A Nanobody Against the Histidine Helix End of a Se/S Carrier-like Domain

The most distinctive feature of the site studied here was a histidine at the end of a target helix, followed directly by a short loop of glycine, alanine and valine. A second helix ran alongside and offered a mixed surface: isoleucine and leucine for nonpolar packing, glutamine and lysine for polar contact, and an aspartate and a glutamate carrying negative charge. The target was a putative Se/S carrier protein-like domain-containing protein from Peptococcaceae, and the binder was a nanobody of 113 residues. Everything below, structures and outcomes alike, was computed from a model of the complex and not measured at the bench, so whether any of these designs truly binds is unknown.

The target sequence was: MPEQYGYIVFPSTHEAIRTEKLLQKHGAVFTIVPTPRSITTSCGISVRFNPSEEKIFKQLLEDYEVQTDGIYLLPKNR

The starting nanobody sequence was: EVQLVESGGGVVQPGGSLRLSCVASRITVREYIIAWYRQTPGNQRDWLATITPKGKELYADSVKGRFTVSRDNAKNTVYLQMNSLRPEDTALYYCRDWGSPYWGQGTLVTVSS

Predicted structure:
């Protein structure tokens, strides 16, 4: 059975790039991917991450006041 | 080369308390995301708690309310205070820089009557 990925979606490319730099600075494991079609947002790129680390990703976004359109958990390969 | 050394493990009775230490030598712990994990034989390491550079504390549901992570910047040390210990808390405990692939030797905690 496929497991899930977490996705951080953004209101702008500026916030997505800012988040990428923040996550790289902290050594996070993530991938930049096209935003899944099931998610409506104005920015077509998203951060994909392992859901087991959701709390840490959320806290980093809060600590640095990143604007997001949410965090979603979606099945792999769907 | 980052080195984090765990200590403070031991044998305690159920309901008891222990404080584990995570001493750093090549980094300033305040600048890193430091996390605690534990492992029982044959299982994956489980995340327990994290302290962020801004001092925010995160906990796994299984330990929330019983464990507290803290940091002493003057001693370059992160602590895990474990209260209300249960036999299922018996494990090898690790601290780690969240962004690093490296693990220390860990410190053993045994909770038994």
């Amino acid at each position: 059975m496929p497991e899930q990925y977490g996705y951080i979606v953004f209101p702008s490319t500026h916030e997505a790039i800012r988040t990428e730099k923040l996550l790289q600075k902290h050594g996070a494991v993530f991938t930049i991917v096209p935003t899944p079609r099931s998610i409506t947002t104005s920015c077509g790129i998203s951060v994909r991450f392992n859901p087991s680390e959701e709390k840490i990703f959320k806290q980093l976004l809060e600590d640095y006041e990143v604007q997001t359109d949410g965090i979603y958990l979606l099945p792999k390969n769907r | 080369e980052v080195q984090l050394v765990e200590s403070g493990g031991g044998v305690v009775q159920p309901g008891g308390s222990l404080r584990l230490s995570c001493v750093a030598s090549r980094i300033t712990v305040r600048e890193y995301i430091i996390a605690w994990y534990r492992q029982t034989p044959g299982n994956q390491r489980d995340w327990l708690a994290t302290i962020t550079p801004k001092g925010k504390e995160l906990y796994a549901d299984s330990v929330k309310g019983r464990f507290t992570v803290s940091r002493d910047n003057a001693k370059n040390t992160v602590y895990l205070q474990m209260n209300s210990l249960r036999p299922e808390d018996t494990a090898l405990y690790y601290c780690r820089d969240w962004g690093s692939p490296y693990w220390g030797q860990g410190t053993l905690v045994t909770v038994s009557s």

Residues were numbered sequentially along each chain, not by an antibody scheme. In the starting model, binder Trp98, in CDR3, covered target Ala28, Glu53, Ile56, Phe57 and Leu60 and hydrogen-bonded to Glu53. Binder Ile33, in CDR1, lay against His26 and Leu60. CDR2 ran along the second helix, where Thr52 hydrogen-bonded to Asp63 and Lys54 rested on Asp63 and Tyr64. Just beyond it, framework Asp61 formed a salt bridge with Lys55. Mutations were introduced in turn, each time into the working design, meaning the best design predicted up to that point.

The first variant carried p.Ile33Met. The isoleucine it replaced sat in CDR1 and packed against target His26 and Leu60. The effect of p.Ile33Met on binding was predicted to be strongly negative, and the starting nanobody remained the working design. The model gave no reliable placement for the new side chain, so its contacts could not be read. Methionine is also nonpolar, but it is longer and more flexible than isoleucine, and it may have filled this position less neatly.

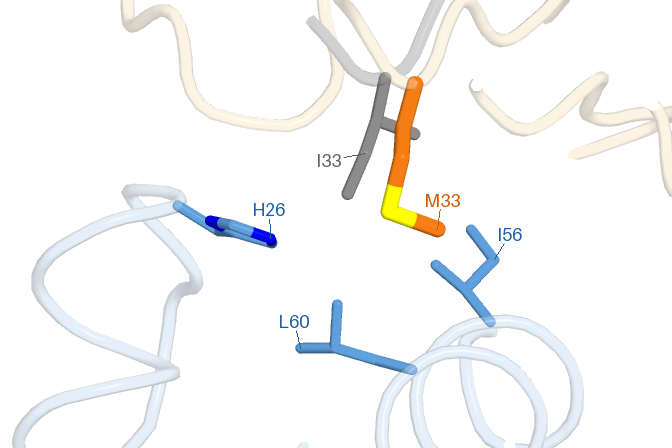
Close-up of p.Ile33Met with target His26, Ile56 and Leu60; the old side chain is gray, the new one orange and the target's residues blue. These views use one predicted model apiece and draw its polar contacts as dashes; the discussion ignores those that don't recur across predictions.

The next variant combined p.Thr50Gly and p.Lys56Val, both in CDR2. Thr50 had made only slight contact with target Ile56, while Lys56 had lain against Gln59. This variant was predicted to bind the target far less avidly than the working design, which was kept. Neither new residue was placed with confidence, and the two effects could not be separated. Glycine removed a side chain altogether and valine removed a long, charged one, so the pair probably left less of the binder to meet the second helix.

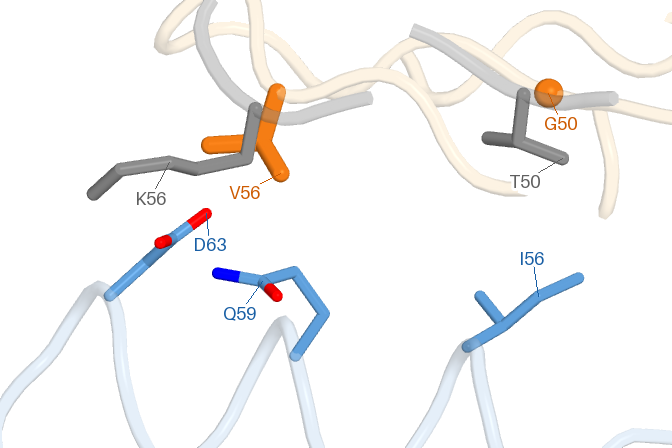
Close-up of p.Lys56Val and p.Thr50Gly with target Ile56, Gln59 and Asp63.

A single mutation followed at the end of CDR2, p.Tyr59Phe. The tyrosine had met target Lys55 through a hydrogen bond from its backbone, not from its side chain. It was through p.Tyr59Phe that the binder was modified, and its predicted affinity for the target fell, though not drastically; the mutation was not carried forward. Phe59 only grazed Lys55, and the backbone hydrogen bond was gone. Phenylalanine differs from tyrosine only by a missing hydroxyl, which had no listed contact of its own, so the contacts showed what was lost without explaining why.

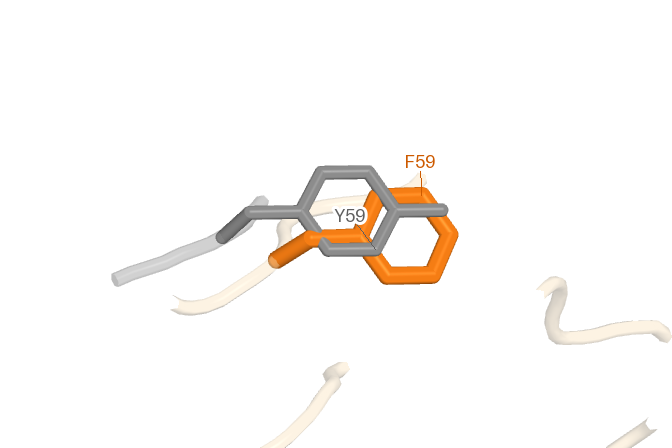
Close-up of p.Tyr59Phe, with no target residue close enough to be drawn.

The same position was changed again in a variant that joined p.Tyr59Asp to p.Gly99Pro. Tyr59 still supplied its backbone hydrogen bond to Lys55 in the working design, and Gly99, in CDR3, lightly touched target His26 and Gly27. In simulations of the complex with the target, this variant was predicted to bind much less favorably than the working design, which stayed unchanged. No dependable arrangement was found for either new residue. An aspartate near Lys55 might have seemed compatible by charge, but proline is far more rigid than glycine and may have disturbed the CDR3 loop. The pairing left the two contributions unresolved.

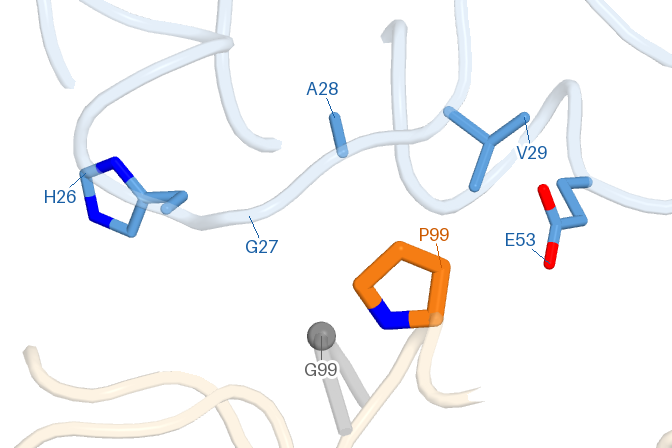
Close-up of p.Gly99Pro with target His26, Gly27, Ala28, Val29 and Glu53.

Three mutations were then combined: p.Tyr32Arg in CDR1, p.Leu58Val in CDR2 and p.Trp98Met in CDR3. Tyr32 had no steady contact with the target, Leu58 packed on Ile56 and Gln59, and Trp98 made the broad contact described above. The effect of the three together on binding was predicted to be positive, and all three were carried forward. Met98 still covered Ala28, Glu53, Ile56 and Phe57, but had lost Leu60 and the hydrogen bond to Glu53. Val58 packed on Lys55 and Gln59, and Arg32 lightly touched Lys25, His26 and Gly27. Elsewhere, the backbone of binder Glu31 gained a hydrogen bond to His26, Ile33 reached Ala28, and Thr50 packed on Ile56. Methionine is smaller than tryptophan yet still nonpolar, which may have let neighboring residues settle closer, but no single mutation could be credited.

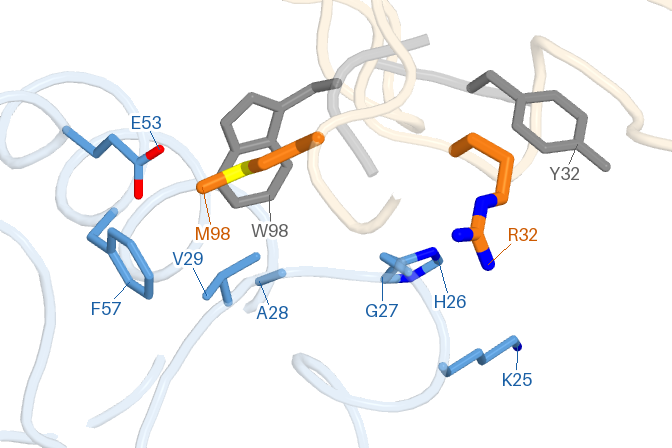
Close-up of p.Trp98Met and p.Tyr32Arg with target Lys25, His26, Gly27, Ala28, Val29, Glu53 and Phe57.

The new methionine was next replaced in a variant carrying p.Glu31Ser and p.Met98Val. Glu31 had made its backbone hydrogen bond to His26, and Met98 had packed on Ala28, Glu53, Ile56 and Phe57. The variant was predicted to bind the target far less avidly than the working design, and neither mutation was kept. The model did not settle on a trustworthy position for either residue. Valine is shorter than methionine and may have reached the nonpolar surface less well, though the serine could have contributed.

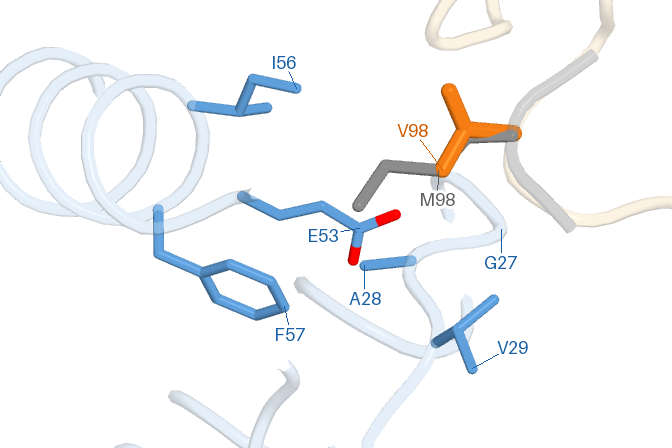
Close-up of p.Met98Val, laid onto the earlier design's pose, with target Gly27, Ala28, Val29, Glu53, Ile56 and Phe57.

A related variant carried p.Glu31Thr, p.Lys54Ile and p.Met98Ile. The contacts at positions 31 and 98 were as before, and Lys54, in CDR2, packed on target Asp63 and Tyr64. It was through these three mutations that the binder was modified, and its predicted affinity for the target fell steeply, so the working design stood. Again the new contacts could not be read with confidence. The isoleucine at position 54 took a positive charge away from the neighborhood of Asp63, a plausible part of the loss, but the other two changes were not ruled out.

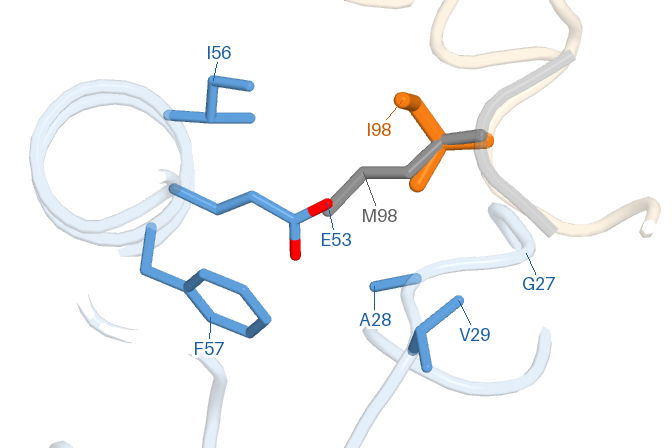
Close-up of p.Met98Ile, laid onto the earlier design's pose, with target Gly27, Ala28, Val29, Glu53, Ile56 and Phe57.

The following variant carried p.Pro53Asp alone. In the working design, this CDR2 proline packed against target His26. In simulations of the complex with the target, the p.Pro53Asp variant was predicted to bind much less favorably than the working design, and the proline was retained. The aspartate had no well-defined placement. The likely reason is that a compact, nonpolar residue gave way to a charged one that prefers water to close packing.

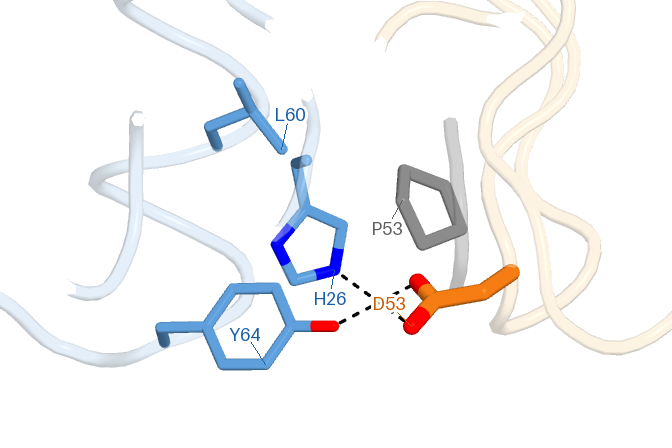
Close-up of p.Pro53Asp with target His26, Leu60 and Tyr64.

Position 32 was then tested on its own with p.Arg32Pro. The arginine, in CDR1, made light contact with target Lys25, His26 and Gly27. The effect of p.Arg32Pro on binding was predicted to be negative, and the arginine was kept. Pro32 lightly touched His26 only. Proline is much shorter than arginine and carries no charge, so it probably could not span the same stretch of the target.

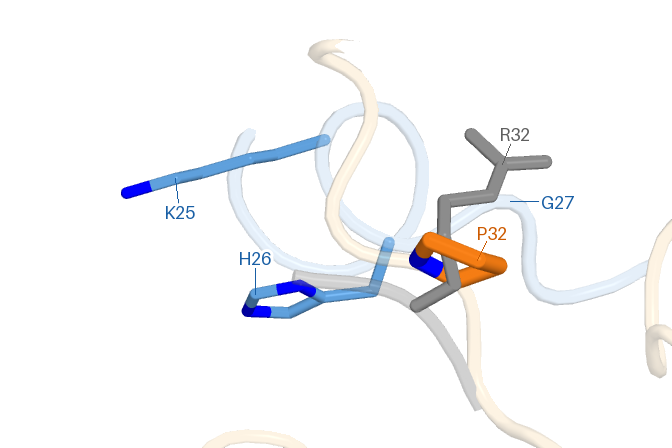
Close-up of p.Arg32Pro with target Lys25, His26 and Gly27.

The next mutation, p.Ile33Leu, returned to the center of CDR1. Ile33 packed on His26, Ala28 and Leu60 in the working design. The p.Ile33Leu variant was predicted to bind the target more avidly than the working design, and it took that design's place. Leu33 packed on Ala28, Ile56 and Leu60, and its backbone shared a hydrogen bond with the backbone of His26. In exchange, Met98 no longer packed on Ala28 or Phe57. Leucine has the same size and nonpolar character as isoleucine but branches at a different point, which may have suited the surface between the two helices better.

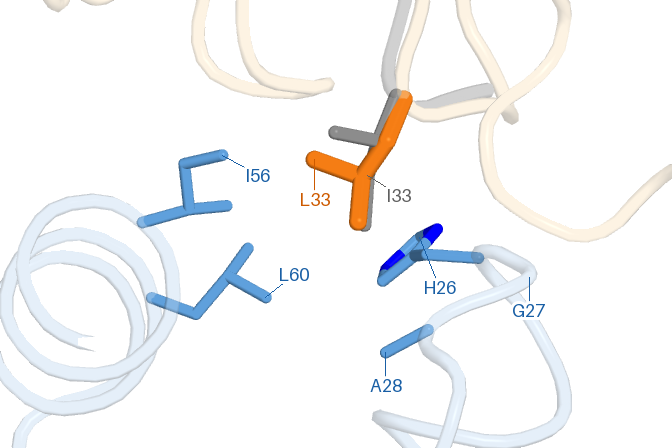
Close-up of p.Ile33Leu with target His26, Gly27, Ala28, Ile56 and Leu60.

Three mutations came together in the variant that followed: p.Arg32Tyr, p.Thr50Ile and p.Thr52His. Arg32 lightly touched Gln24, Lys25, His26 and Gly27; Thr50 packed on Ile56; and Thr52 packed on Gln59 and Leu60 while hydrogen-bonding to Asp63. It was through this triple change that the binder was modified, and its predicted affinity for the target dropped sharply. The working design was left as it was. No convincing arrangement emerged for the three residues. Both threonines gave way to bulkier side chains, which may have crowded CDR2 against the second helix, but the loss could not be assigned to any one position.

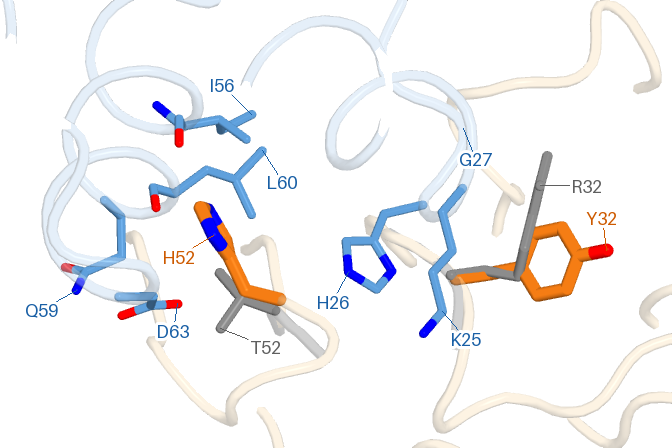
Close-up of p.Thr52His and p.Arg32Tyr, laid onto the earlier design's pose, with target Lys25, His26, Gly27, Ile56, Gln59, Leu60 and Asp63.

Another triple variant combined p.Leu33His, p.Val58Gly and p.Met98Tyr. Leu33 held the contacts just described, Val58 packed on Lys55 and Gln59, and Met98 packed on Glu53 and Ile56. In simulations of the complex with the target, this variant was predicted to bind much less favorably than the working design, and none of its mutations was adopted. The modelled positions were too uncertain to interpret. Histidine is more polar than leucine and glycine has no side chain to offer, so the nonpolar contact probably shrank, though the tyrosine may also have mattered.

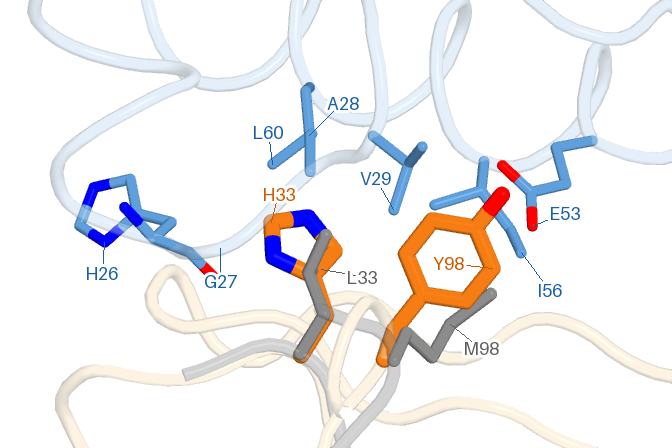
Close-up of p.Leu33His and p.Met98Tyr, laid onto the earlier design's pose, with target His26, Gly27, Ala28, Val29, Glu53, Ile56 and Leu60.

Two neighboring CDR1 residues were enlarged together by p.Arg32Trp and p.Leu33Tyr. Arg32 had its light contacts with residues 24 to 27 of the target, and Leu33 its packing on Ala28, Ile56 and Leu60 and its backbone hydrogen bond with His26. The effect of the pair on binding was predicted to be strongly negative, and the working design was retained. The new contacts were nonetheless numerous. Tyr33 packed on His26, Ile56, Gln59, Leu60 and Asp63 and hydrogen-bonded to Asp63, while Trp32 lightly touched His26 and Gly27. Binder Arg96 formed a salt bridge with Glu53, Ala35 packed on Ile56, and Met98 regained Ala28. However, the whole pose shifted: Trp47 and Thr50 lost Ile56, and Thr52 lost Gln59. The two bulky aromatic residues probably forced this move, and the new contacts evidently did not repay it in the prediction.

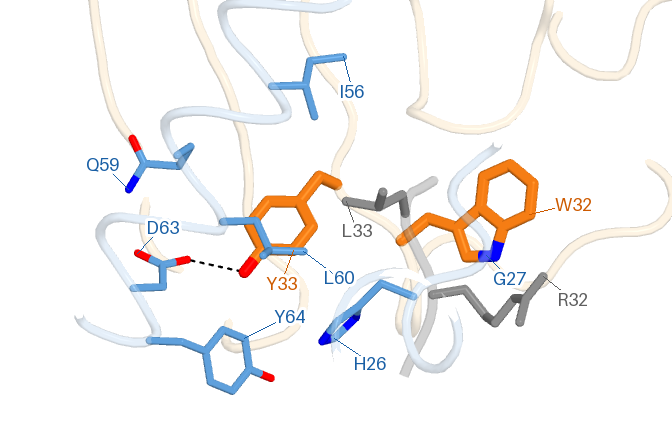
Close-up of p.Leu33Tyr and p.Arg32Trp with target His26, Gly27, Ile56, Gln59, Leu60, Asp63 and Tyr64.

A further variant carried p.Arg32Asn, p.Thr52Ile and p.Gly99Asp. Arg32 and Thr52 had the contacts already given, and the backbone of Gly99 now shared a hydrogen bond with the backbone of target Gly27. This variant was predicted to bind the target far less avidly than the working design, which was not altered. Its contacts could not be established. Isoleucine cannot hydrogen-bond to Asp63 through its side chain as threonine can, which may have been one cost among three.

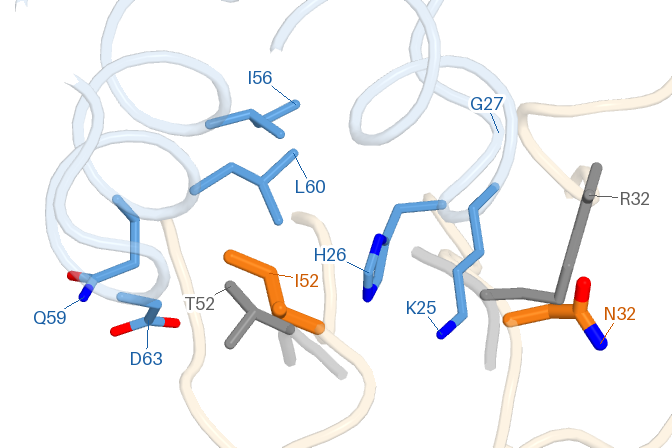
Close-up of p.Thr52Ile and p.Arg32Asn with target Lys25, His26, Gly27, Ile56, Gln59, Leu60 and Asp63.

The mutation p.Arg32Pro reappeared, this time beside p.Gly99His. The residues replaced were again the lightly touching Arg32 and the glycine bonded through its backbone to Gly27. It was through these two mutations that the binder was modified, and its predicted affinity for the target fell steeply; both were set aside. Pro32 lightly touched only His26, whereas His99 kept the backbone hydrogen bond with Gly27 and also packed on it. The contacts at position 99 therefore did not explain the loss. The proline alone had cost less in an earlier working design, so the bulkier histidine may have added to the harm, although the backgrounds differed.

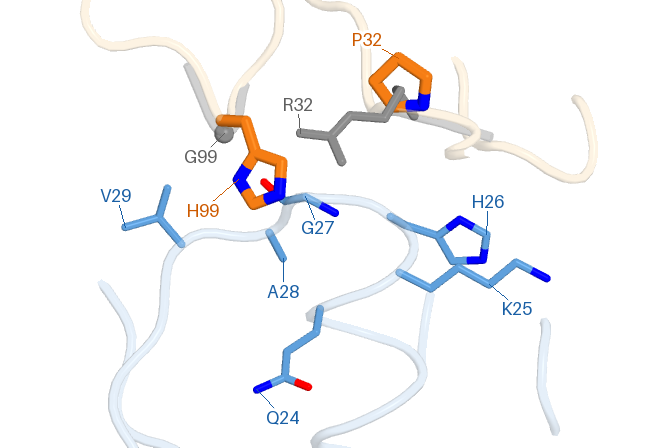
Close-up of p.Gly99His and p.Arg32Pro with target Gln24, Lys25, His26, Gly27, Ala28 and Val29.

The next variant paired p.Glu31Tyr with p.Met98Asn. Glu31 hydrogen-bonded to His26 through its backbone, and Met98 packed on Glu53 and Ile56. In simulations of the complex with the target, the variant was predicted to bind less favorably than the working design, and it was not carried forward. Tyr31 kept the backbone hydrogen bond to His26. The side chain of Asn98 hydrogen-bonded to the backbone of Gly27, but the packing on Glu53 and Ile56 had gone. A polar side chain in place of a nonpolar one was probably a poor trade beside Ile56, though the tyrosine could not be excluded.

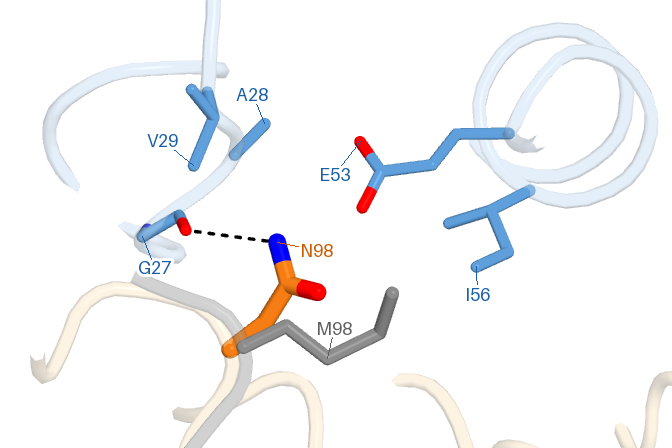
Close-up of p.Met98Asn with target Gly27, Ala28, Val29, Glu53 and Ile56.

The mutation p.Tyr59Phe was then tried again, now together with p.Arg30Ser in CDR1. Arg30 had no steady contact with the target, and Tyr59 held Lys55 through its backbone. The effect of the two mutations on binding was predicted to be positive, and the pair entered the working design. Phe59 this time preserved the backbone hydrogen bond to Lys55, and Ser30, like the arginine before it, met nothing steadily. The side chain of Arg32 gained a hydrogen bond to the backbone of Lys25, and Val58 added Ile56 to its packing. The contacts did not show which mutation was responsible, but they did show that phenylalanine could be accommodated at position 59 in this altered setting.

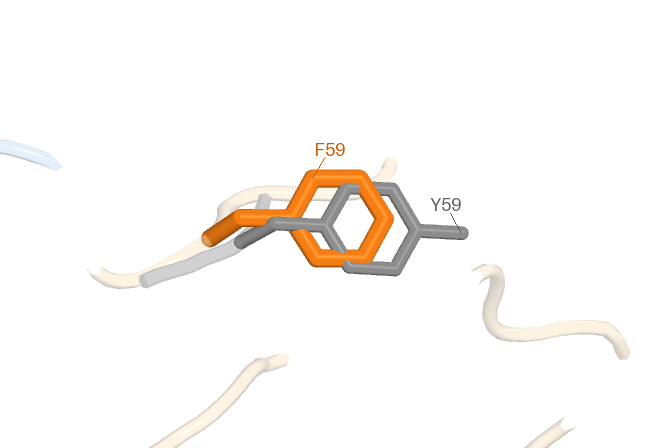
Close-up of p.Tyr59Phe, with no target residue close enough to be drawn.

The last variant carried p.Glu31Gly alone. Glu31 contributed its backbone hydrogen bond to His26. The p.Glu31Gly variant was predicted to bind the target less avidly than the working design, and the glutamate stayed. Gly31 retained the backbone hydrogen bond, but neighboring Arg32 lost its side-chain hydrogen bond to the backbone of Lys25. Glycine is the most flexible residue, and it may have held the arginine beside it less firmly.

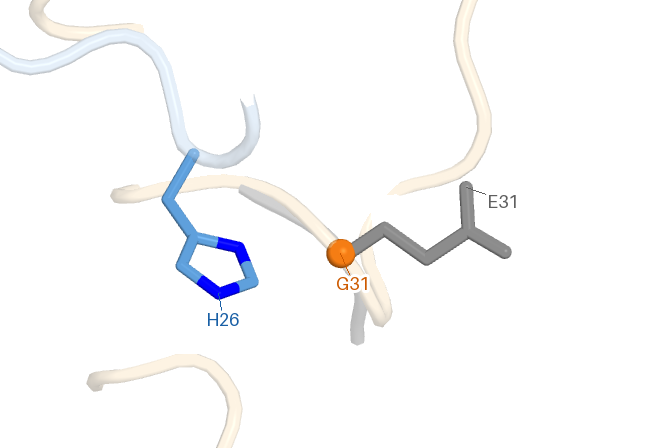
Close-up of p.Glu31Gly with target His26.

The best design overall was therefore the one that had gained p.Arg30Ser and p.Tyr59Phe, on top of p.Tyr32Arg, p.Ile33Leu, p.Leu58Val and p.Trp98Met. It was predicted to bind far better than the starting nanobody, with moderate confidence in the modelled interface.

The final nanobody sequence was: EVQLVESGGGVVQPGGSLRLSCVASRITVSERLIAWYRQTPGNQRDWLATITPKGKEVFADSVKGRFTVSRDNAKNTVYLQMNSLRPEDTALYYCRDMGSPYWGQGTLVTVSS

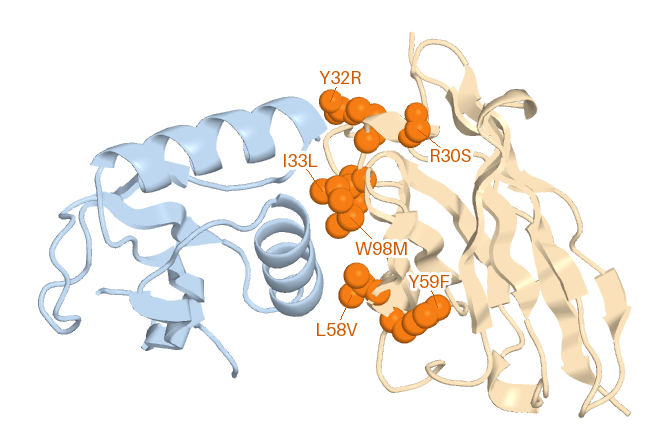
The whole final complex, with the target in pale blue, the binder in pale orange and the side chains that differ from the start shown as orange spheres.

Taken together, the predictions favored a binder that closed around His26 and the second helix with compact, mostly nonpolar side chains. Position 33 carried the clearest lesson: leucine was preferred to isoleucine, and methionine was strongly disfavored, while histidine and tyrosine failed only in company with other mutations. At position 98, methionine served well against Glu53 and Ile56; valine, isoleucine, tyrosine and asparagine all accompanied losses, but never alone. Position 53 favored proline against His26 and did not tolerate aspartate. Position 32 favored a long, positively charged arginine that could reach the backbone of Lys25, with proline worse on its own.

Along CDR2, the predictions gave reason to keep threonine at position 52, near Asp63, and lysine at position 54, beside Asp63 and Tyr64, although both were tested only in combinations. The same caution applied to the small threonine at position 50 and to Lys56. Valine suited position 58 in the final design, and position 59 mattered chiefly for its backbone hydrogen bond to Lys55, with phenylalanine acceptable only in the later setting. Glycine at position 99 was best left alone, since proline, aspartate and histidine there all came with large losses, again in combinations. Glutamate at position 31 was worth keeping even though its listed contact came from the backbone. Asp61, which paired with Lys55, was never varied and is a reasonable residue to preserve. What this target appeared to want, then, was a close nonpolar fit around Ile56 and Leu60, positive charge near Asp63, and intact backbone hydrogen bonds to His26, Gly27 and Lys55; what it appeared to penalize was bulk that shifted the pose and charge placed against His26.